# Antibody Fv substitutions against Rv0095c

The target is the putative uncharacterized protein Rv0095c from Mycobacterium tuberculosis.

Target sequence: MLANSREELVEVFDALDADLDRLDEVSFEVLSTPERLRSLERLECLARRLPAAQHTLINQLDTQASEEELGGTLCCALANRLRITKPEAGRRSAEAKP

Starting Fv, numbered sequentially along each chain: VH: QVQLQESGPGLVKPSETLSLTCTVSGFRVTRRDMHWVRQAPGKGLEWLGVILPDGKVVYNTPFTSRLTISVDTSKNQFSLKLSSVTAADTAVYYCARESMNTIDHWGQGTLVTVSS VL: EIVLTQSPDFQSVTPKEKVTITCRASQSVIDDLHWYQQKPDQSPKLLIKHASILESGIPSRFSGSGSGTDFTLTINSLEAEDAATYYCQQDFNLPWTFGQGTKLEIK

A model of the two together, with the target as the first chain:
């Protein structure tokens, strides 16, 4: 289901942040080895899903935002705002292309 | 339950190094972008810099030659060192936690006075 | 560096009044503008994030509006405990910058 407002989008991100905070509080000591392996696999699967949303956002910025709105080129804006290197920003921009 | 607490000497002599530590609880210091912000007496807020989970640091431009921000993951702490201080560095220093590009928690602040 | 200019610097206000504080950015920050409240001898406290989103636990008498370069914090019915200094802050670019502050005092 797509969010219909800014508030709904903020709520989605706030919920993700809250769940990550809860994950930092749990103890994996209660888990057996198979359960720890399952948990690690789930975390890996979640990590693989995040790039899709990132690529969508980067493509929209690349096609819809002016350099004036970004405060520079897309690569420089990504590097500055995401606090990553320019080479990494370039890699993410290239990976995001359809 | 999130708490941040600054600690360090309240008085520092000119030309020496100001050294502060922020001890956090209720979260892992390595899971958030962590900031230092200061406020001179009667003045506004001034952003000093940020340390990222991977150890990268970005400093405000006037401080790049004097400021060091570092983390001690085993103690769940991050630190500020500001060298060659003058009276202009007298301020309340806050450590702060970022969430979603805003500061959602501030430490209590600690006054550091630079005086002979 | 993005300069944030608040207006007014100081305002003496009566309880129950509507109070408006403005923040003007030297370049567009889109909606990357946040508001903090700082009571005397206390740490700042986040009120409004992303121009208009009320932080959890903040009274509904506070609201924010604006985008681009012009932003407004509104307190619709001032309470005595709202006497504080208010700061806007942008996270559009590093370095993060704050406005110079607006001090509200109760008449």
């Amino acid at each position: 289901m797509l969010a219909n407002s800014r508030e709904e989008l903020v709520e989605v991100f706030d919920a993700l942040d809250a769940d990550l905070d809860r994950l930092d509080e749990v103890s994996f000591e209660v888990l057996s080895t198979p359960e720890r392996l399952r948990s690690l696999e789930r975390l890996e699967c979640l990590a693989r899903r995040l790039p899709a949303a990132q690529h969508t956002l980067i493509n929209q910025l690349d096609t819809q935002a002016s350099e004036e709105e970004l405060g520079g080129t897309l690569c420089c804006a990504l590097a500055n705002r995401l606090r990553i290197t320019k080479p990494e920003a370039g890699r993410r921009s290239a990976e995001a292309k359809p | 339950q999130v708490q941040l607490q600054e600690s360090g000497p309240g008085l520092v002599k000119p030309s020496e190094t100001l050294s502060l530590t922020c001890t956090v609880s209720g979260f892992r210091v390595t899971r958030r972008d962590m900031h230092w912000v200061r406020q001179a007496p009667g003045k506004g807020l001034e952003w000093l810099g940020v340390i990222l989970p991977d150890g990268k640091v970005v400093y405000n431009t006037p401080f790049t030659s004097r400021l060091t921000i570092s983390v001690d993951t085993s103690k769940n702490q991050f630190s500020l060192k500001l060298s060659s201080v003058t009276a202009a560095d007298t301020a309340v220093y806050y450590c702060a936690r970022e969430s979603m590009n805003t500061i959602d928690h501030w430490g209590q602040g600690t006054l550091v006075t630079v005086s002979s | 560096e993005i300069v944030l200019t608040q207006s007014p610097d100081f305002q003496s206000v009566t309880p129950k009044e509507k109070v408006t504080i403005t923040c003007r950015a030297s370049q567009s920050v889109i909606d990357d503008l946040h508001w903090y409240q700082q009571k005397p001898d206390q740490s700042p406290k986040l009120l409004i994030k992303h121009a208009s989103i009320l932080e959890s636990g903040i009274p509904s008498r506070f609201s924010g509006s604006g985008s681009g370069t012009d932003f407004t914090l509104t307190i619709n019915s001032l309470e005595a405990e709202d006497a504080a200094t208010y700061y806007c802050q942008q996270d559009f670019n590093l370095p993060w910058t704050f406005g110079q502050g607006t001090k509200l005092e109760i008449k």

All structures and outcomes here are computed, and none has been measured in an experiment.

## Heavy D33T and heavy S99N

The first candidate removes a negative charge from CDR-H1 and lengthens a polar side chain in CDR-H3. The starting design cannot be placed reliably on the target, so neither old residue has known partners. For this pair, the model expects binding to fall. The candidate's placement is also uncertain, leaving no contacts to explain the result. The starting design remains the current lead.

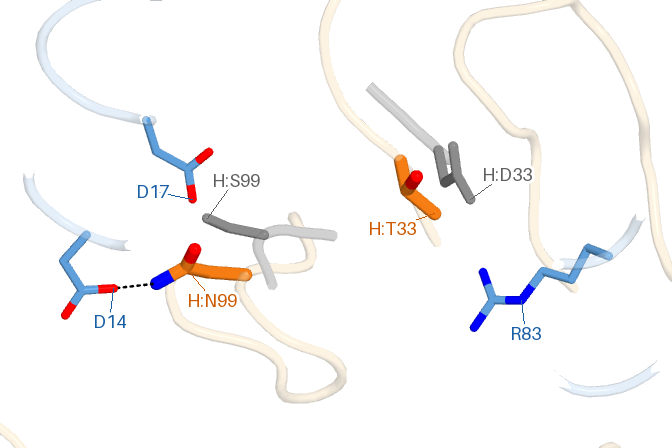
Heavy D33T and S99N with target D14, D17 and R83, showing old side chains in gray, new ones in orange and target residues in blue. The close-ups each come from a single predicted structure, whose polar contacts are dashed; the description keeps to bonds found in a majority of the models.

## Light D91Q and light N93R

These substitutions remove an acid from CDR-L3 and add a base, again at positions with no assignable contacts. In simulations of the complex, the variant is predicted to bind far more favorably than the current lead.

The Fv now adopts a defined position, with light Q91 grazing target R81 and light R93 hydrogen bonding to the backbone of target G71. Either the neutral amide or the longer reach of arginine could help the loop settle, but their effects are not separated. Both are carried forward.

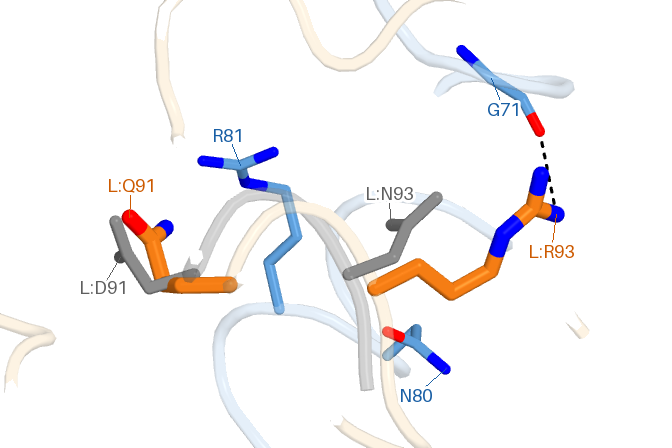
Light D91Q and N93R with target G71, N80 and R81.

## Heavy R28H

Heavy R28, in CDR-H1, makes no lasting contact with the target. Putting histidine there should leave predicted binding about the same. H28 also stays unengaged, which probably explains the indifference. New contacts elsewhere, from heavy K56 to target R83 and from light D31 and H50 to target R6, bring no clear benefit. The current lead stays.

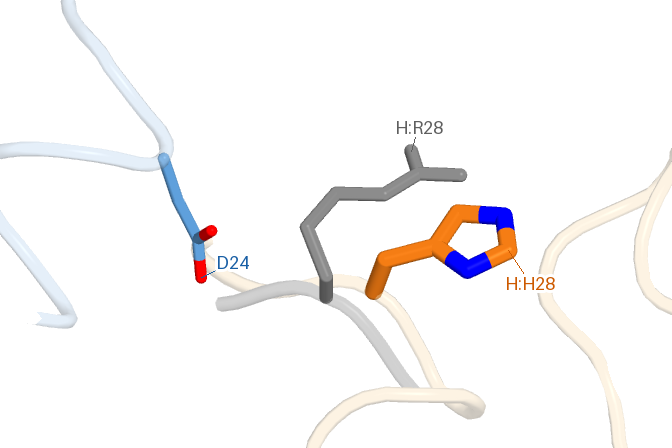
Heavy R28H with target D24.

## Heavy R28H and light Q91E

Here the same histidine is examined alongside a glutamate in place of light Q91, which lightly contacts target R81. Predicted binding is probably diminished.

Light E91 forms a salt bridge with target R81, while heavy H28 remains idle. Since R28H alone is neutral, suspicion falls on the glutamate. Stripping water from a charged group can cost more than its salt bridge returns. Neither substitution is kept.

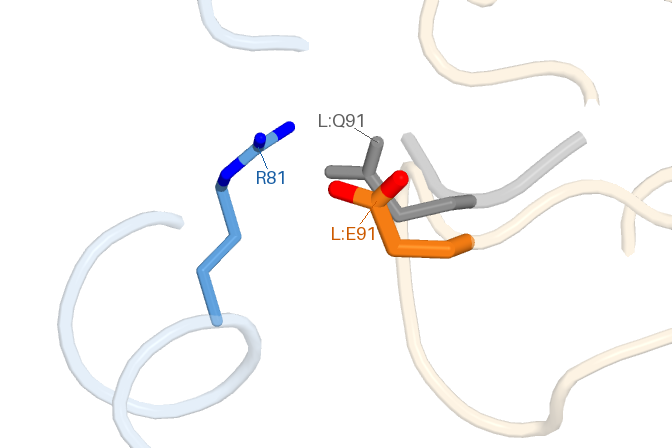
Light Q91E with target R81.

## Light I30K and light R93I

Light I30, in CDR-L1, brushes target E69, and light R93 bonds to the backbone of target G71. With lysine and isoleucine in their places, the model expects binding to fall sharply.

Light K30 rests against target E69 without forming a salt bridge, and light I93 only skims target N80. Light F92 loses its contacts with target G71 and the R81 backbone, and heavy R31 loses its packing against target D24. This suggests a shifted fit that new salt bridges elsewhere cannot offset. The candidate is dropped.

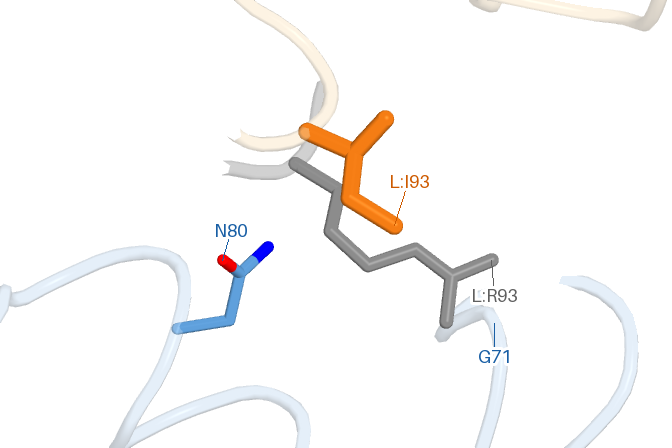
Light R93I with target G71 and N80.

## Heavy N101L

Leucine replaces heavy N101, a CDR-H3 residue with no persistent partner on the target. In simulations, this variant is predicted to bind more favorably than the current lead.

L101 has no such partner either, but light D31 and H50 gain bonds to target R6, and light K49 gains a salt bridge with target D14. The benefit appears indirect, perhaps through the shape of CDR-H3 or its fit against the light chain. This candidate becomes the current lead.

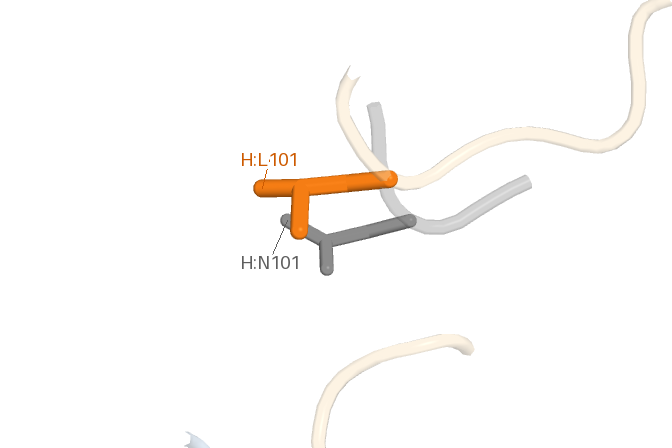
Heavy N101L, with no target residue near enough to be drawn.

## Heavy R31H and light I30H

Heavy R31, in CDR-H1, lies against target D24 and forms a salt bridge with it, while light I30 just reaches target E69. Histidine at both positions should make little difference to predicted binding.

Heavy H31 keeps the packing but trades the salt bridge for a hydrogen bond, and light H30 bonds to the backbone of target E69. A loss at one site may cancel a gain at the other. The current lead is unchanged.

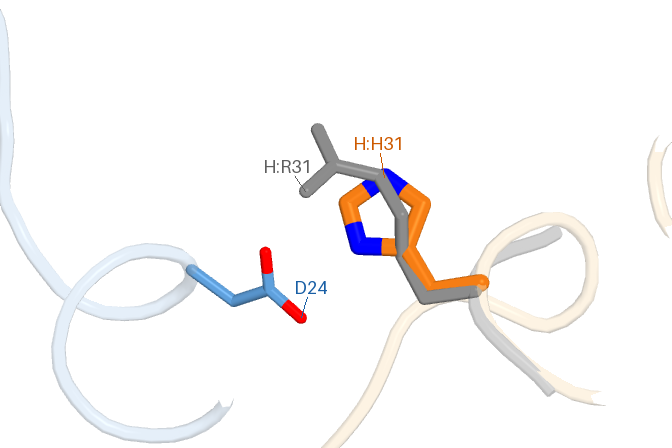
Heavy R31H with target D24.

## Heavy K56Y and light K49M

This candidate replaces two lysines. Heavy K56, in CDR-H2, leans on target R83, and light K49, in the framework, pairs with target D14. Modelled binding is greatly diminished.

Heavy Y56 still meets target R83, but methionine cannot maintain the salt bridge to D14. Heavy R32 and S99 also let go of target D17, and heavy M100 leaves target F13. The lost charge pair is a plausible cause, though the bulky tyrosine may contribute. Both lysines stay.

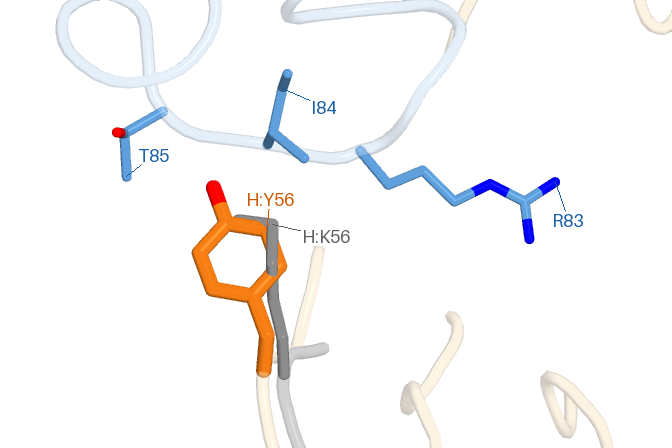
Heavy K56Y with target R83, I84 and T85.

## Heavy R32K and light R93I

Heavy R32, in CDR-H1, forms salt bridges with target D17 and D21, and light R93 bonds to the backbone of target G71. For lysine and isoleucine at these positions, the model expects binding to rise slightly.

Heavy K32 preserves both bridges, and light I93 settles against target N80. Light H50 gains contact with target V10, while heavy S99 loses its bond to target D17. Neither substitution can be credited alone. Isoleucine is tolerated here, which hints that light I30K drove the earlier loss, although the background has since changed. Both substitutions enter the current lead.

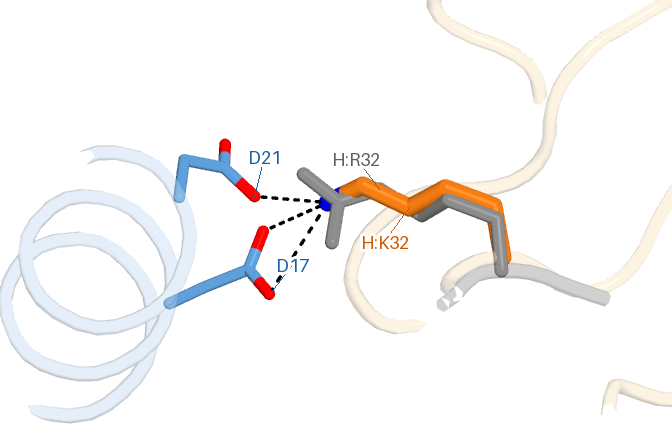
Heavy R32K with target D17 and D21.

## Heavy V50E and light I93N

Heavy V50, in CDR-H2, makes marginal contact with target R83, and light I93 sits against target N80. In simulations, the variant with glutamate and asparagine there is predicted to bind far less favorably than the current lead.

Heavy E50 forms a salt bridge with target R83, and light N93 hydrogen bonds to target N80. However, heavy E98 loses its own bridge to R83, and heavy K56 leaves target R83 and I84. The added acid may compete for an arginine that already has partners, although the change at light 93 could share the blame. Neither is retained.

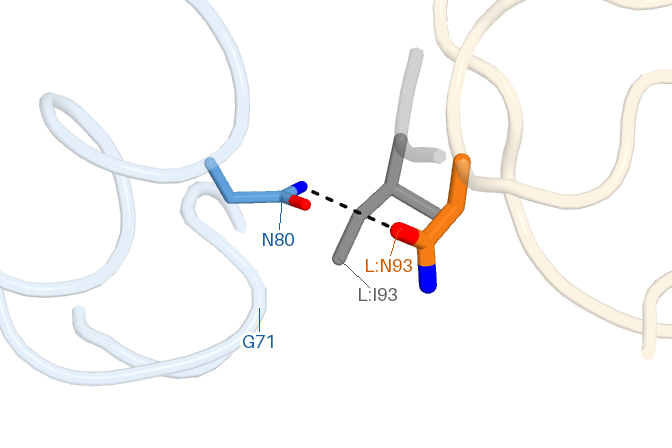
Light I93N with target G71 and N80.

## Heavy E98Q

Heavy E98, in CDR-H3, forms a salt bridge with target R83. Exchanging it for glutamine should make predicted binding weaker.

Q98 holds R83 through a hydrogen bond instead, and light K49 and H50 lose contacts with target D14, R6 and V10. Because glutamine is nearly the same size as glutamate, the negative charge is probably what matters. E98 stays.

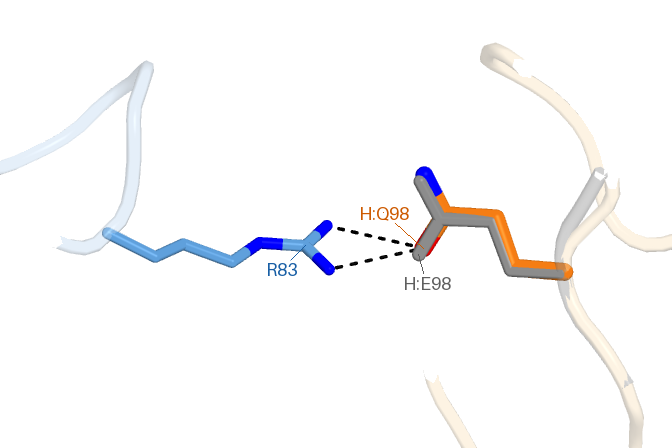
Heavy E98Q with target R83.

## Heavy K56Y and light I53T

Here tyrosine replaces heavy K56, which lies along target R83 and I84, and threonine replaces light I53, a CDR-L2 residue covering target E7 and V10. Computed binding is greatly reduced.

Heavy Y56 extends its contacts to target T85, but light T53 disengages, and light D31 and H50 lose their bonds to target R6. The smaller, polar threonine likely fits poorly beside target V10. Tyrosine features in both this large loss and an earlier one, but never alone, so its share is uncertain. The current lead holds.

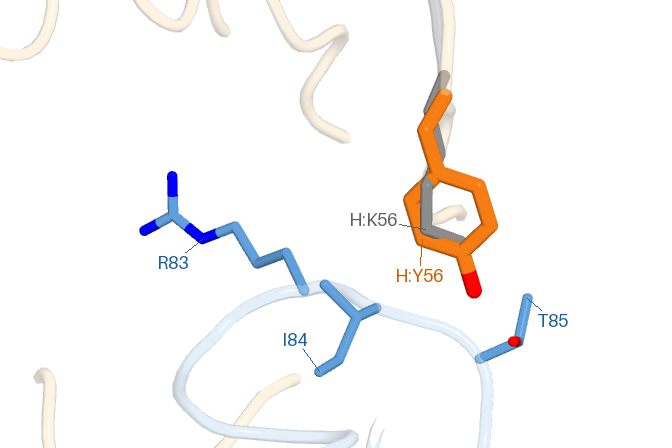
Heavy K56Y with target R83, I84 and T85.

## Light H50E

Light H50, in CDR-L2, makes a backbone hydrogen bond to target R6 and rests on target V10. For glutamate here, the model expects binding to fall.

E50 keeps the backbone bond and adds a salt bridge with R6, but no longer covers V10. A ring against this nonpolar residue seems worth more than another acid for an arginine already paired with light D31. Histidine is kept.

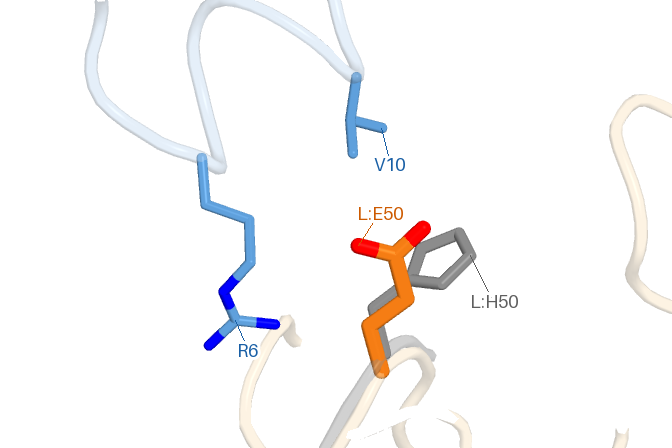
Light H50E with target R6 and V10.

## Light I53R and light L94S

Light I53 contacts target E7 and V10, while light L94, in CDR-L3, lies against target R83 and makes a backbone hydrogen bond to target N80. From simulations, the arginine and serine variant is expected to bind less favorably than the current lead.

Light R53 only grazes V10, and light S94 keeps the backbone bond but loses R83. Heavy K56 also loses its packing, and heavy K32 its bridge to target D17. Both substitutions remove nonpolar contact, which plausibly explains the decline. The candidate is set aside.

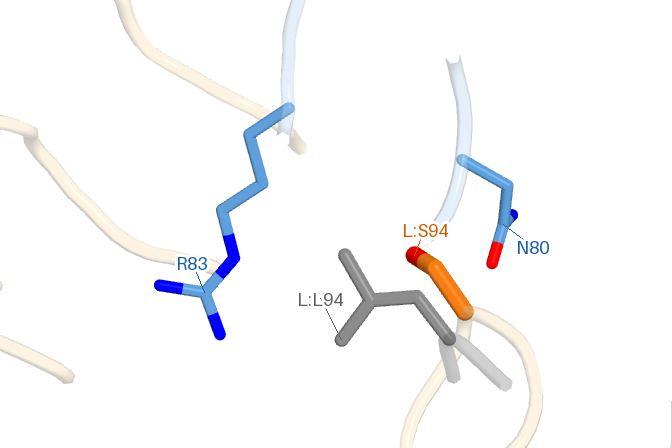
Light L94S with target N80 and R83.

## Heavy R31H

Heavy R31, the salt-bridge partner of target D24, is now replaced on its own. Histidine here should weaken predicted binding.

H31 again offers packing and a hydrogen bond, and light F92 loses its backbone bond to target R81. A mostly neutral histidine is probably a poorer match for aspartate, suggesting that light I30H compensated in the earlier pair. R31 stays.

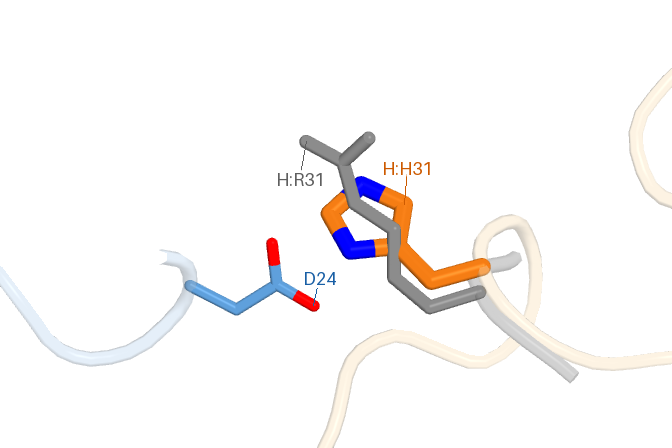
Heavy R31H with target D24.

## Heavy K32R and heavy K56R

Here arginine is examined in place of heavy K32, which bridges target D17 and D21, and heavy K56, which contacts target R83 and I84. Modelled binding is diminished.

Heavy R32 keeps both bridges, whereas heavy R56 exchanges its packing for a hydrogen bond to the backbone of target R83. Light H50 also leaves target V10. Lost packing may be the cost, and preserving charge alone appears insufficient. Neither substitution is adopted.

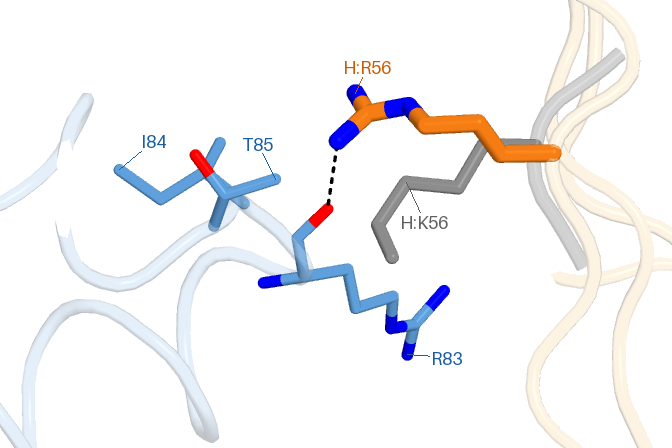
Heavy K56R with target R83, I84 and T85.

## The resulting design

The best design overall carries heavy R32K and N101L with light D91Q and N93I. It has a confidently modelled interface and is predicted to bind far better than the start.

Final sequence: VH: QVQLQESGPGLVKPSETLSLTCTVSGFRVTRKDMHWVRQAPGKGLEWLGVILPDGKVVYNTPFTSRLTISVDTSKNQFSLKLSSVTAADTAVYYCARESMLTIDHWGQGTLVTVSS VL: EIVLTQSPDFQSVTPKEKVTITCRASQSVIDDLHWYQQKPDQSPKLLIKHASILESGIPSRFSGSGSGTDFTLTINSLEAEDAATYYCQQQFILPWTFGQGTKLEIK

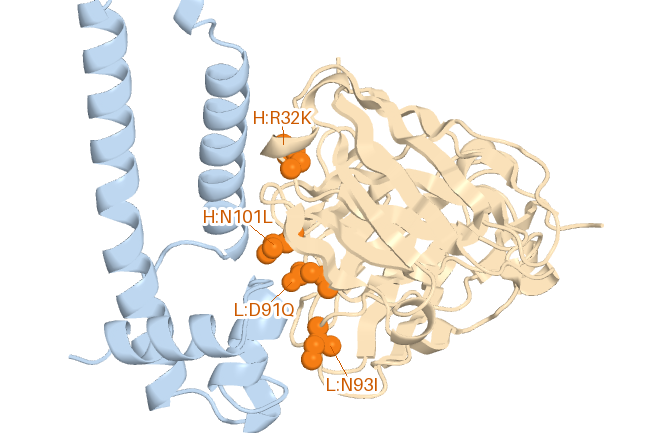
The whole final complex, with the target in pale blue, the binder in pale orange and side chains that differ from the start as orange spheres.

## What this target wants from a binder

The predictions favor positive side chains along the target's acidic helix: light K49 at D14, heavy K32 at D17 and D21, and heavy R31 at D24. The target's arginines take acids, with heavy D33 and E98 at R83, light D31 at R6 and light D32 at R81. Of these pairings, those of heavy R31 and E98 have the direct support of single substitutions.

Close packing complements the charges. The favored design places light H50 and I53 over target V10, heavy M100 against target F13, and light F92 against target L70, G71 and R81. Heavy L52 and K56 join light L94 around target R83. The predictions also favor leucine at heavy 101, despite its lack of direct contact, and probably neutral glutamine at light 91.

They argue against neutralizing established salt bridges, making the nonpolar contacts at light 53 and 94 polar, and replacing heavy K56, though those three positions change only in paired substitutions. They also discourage extra acids near the target's arginines: candidates with glutamate at heavy 50, light 50 and probably light 91 lose predicted affinity even though each gains a salt bridge.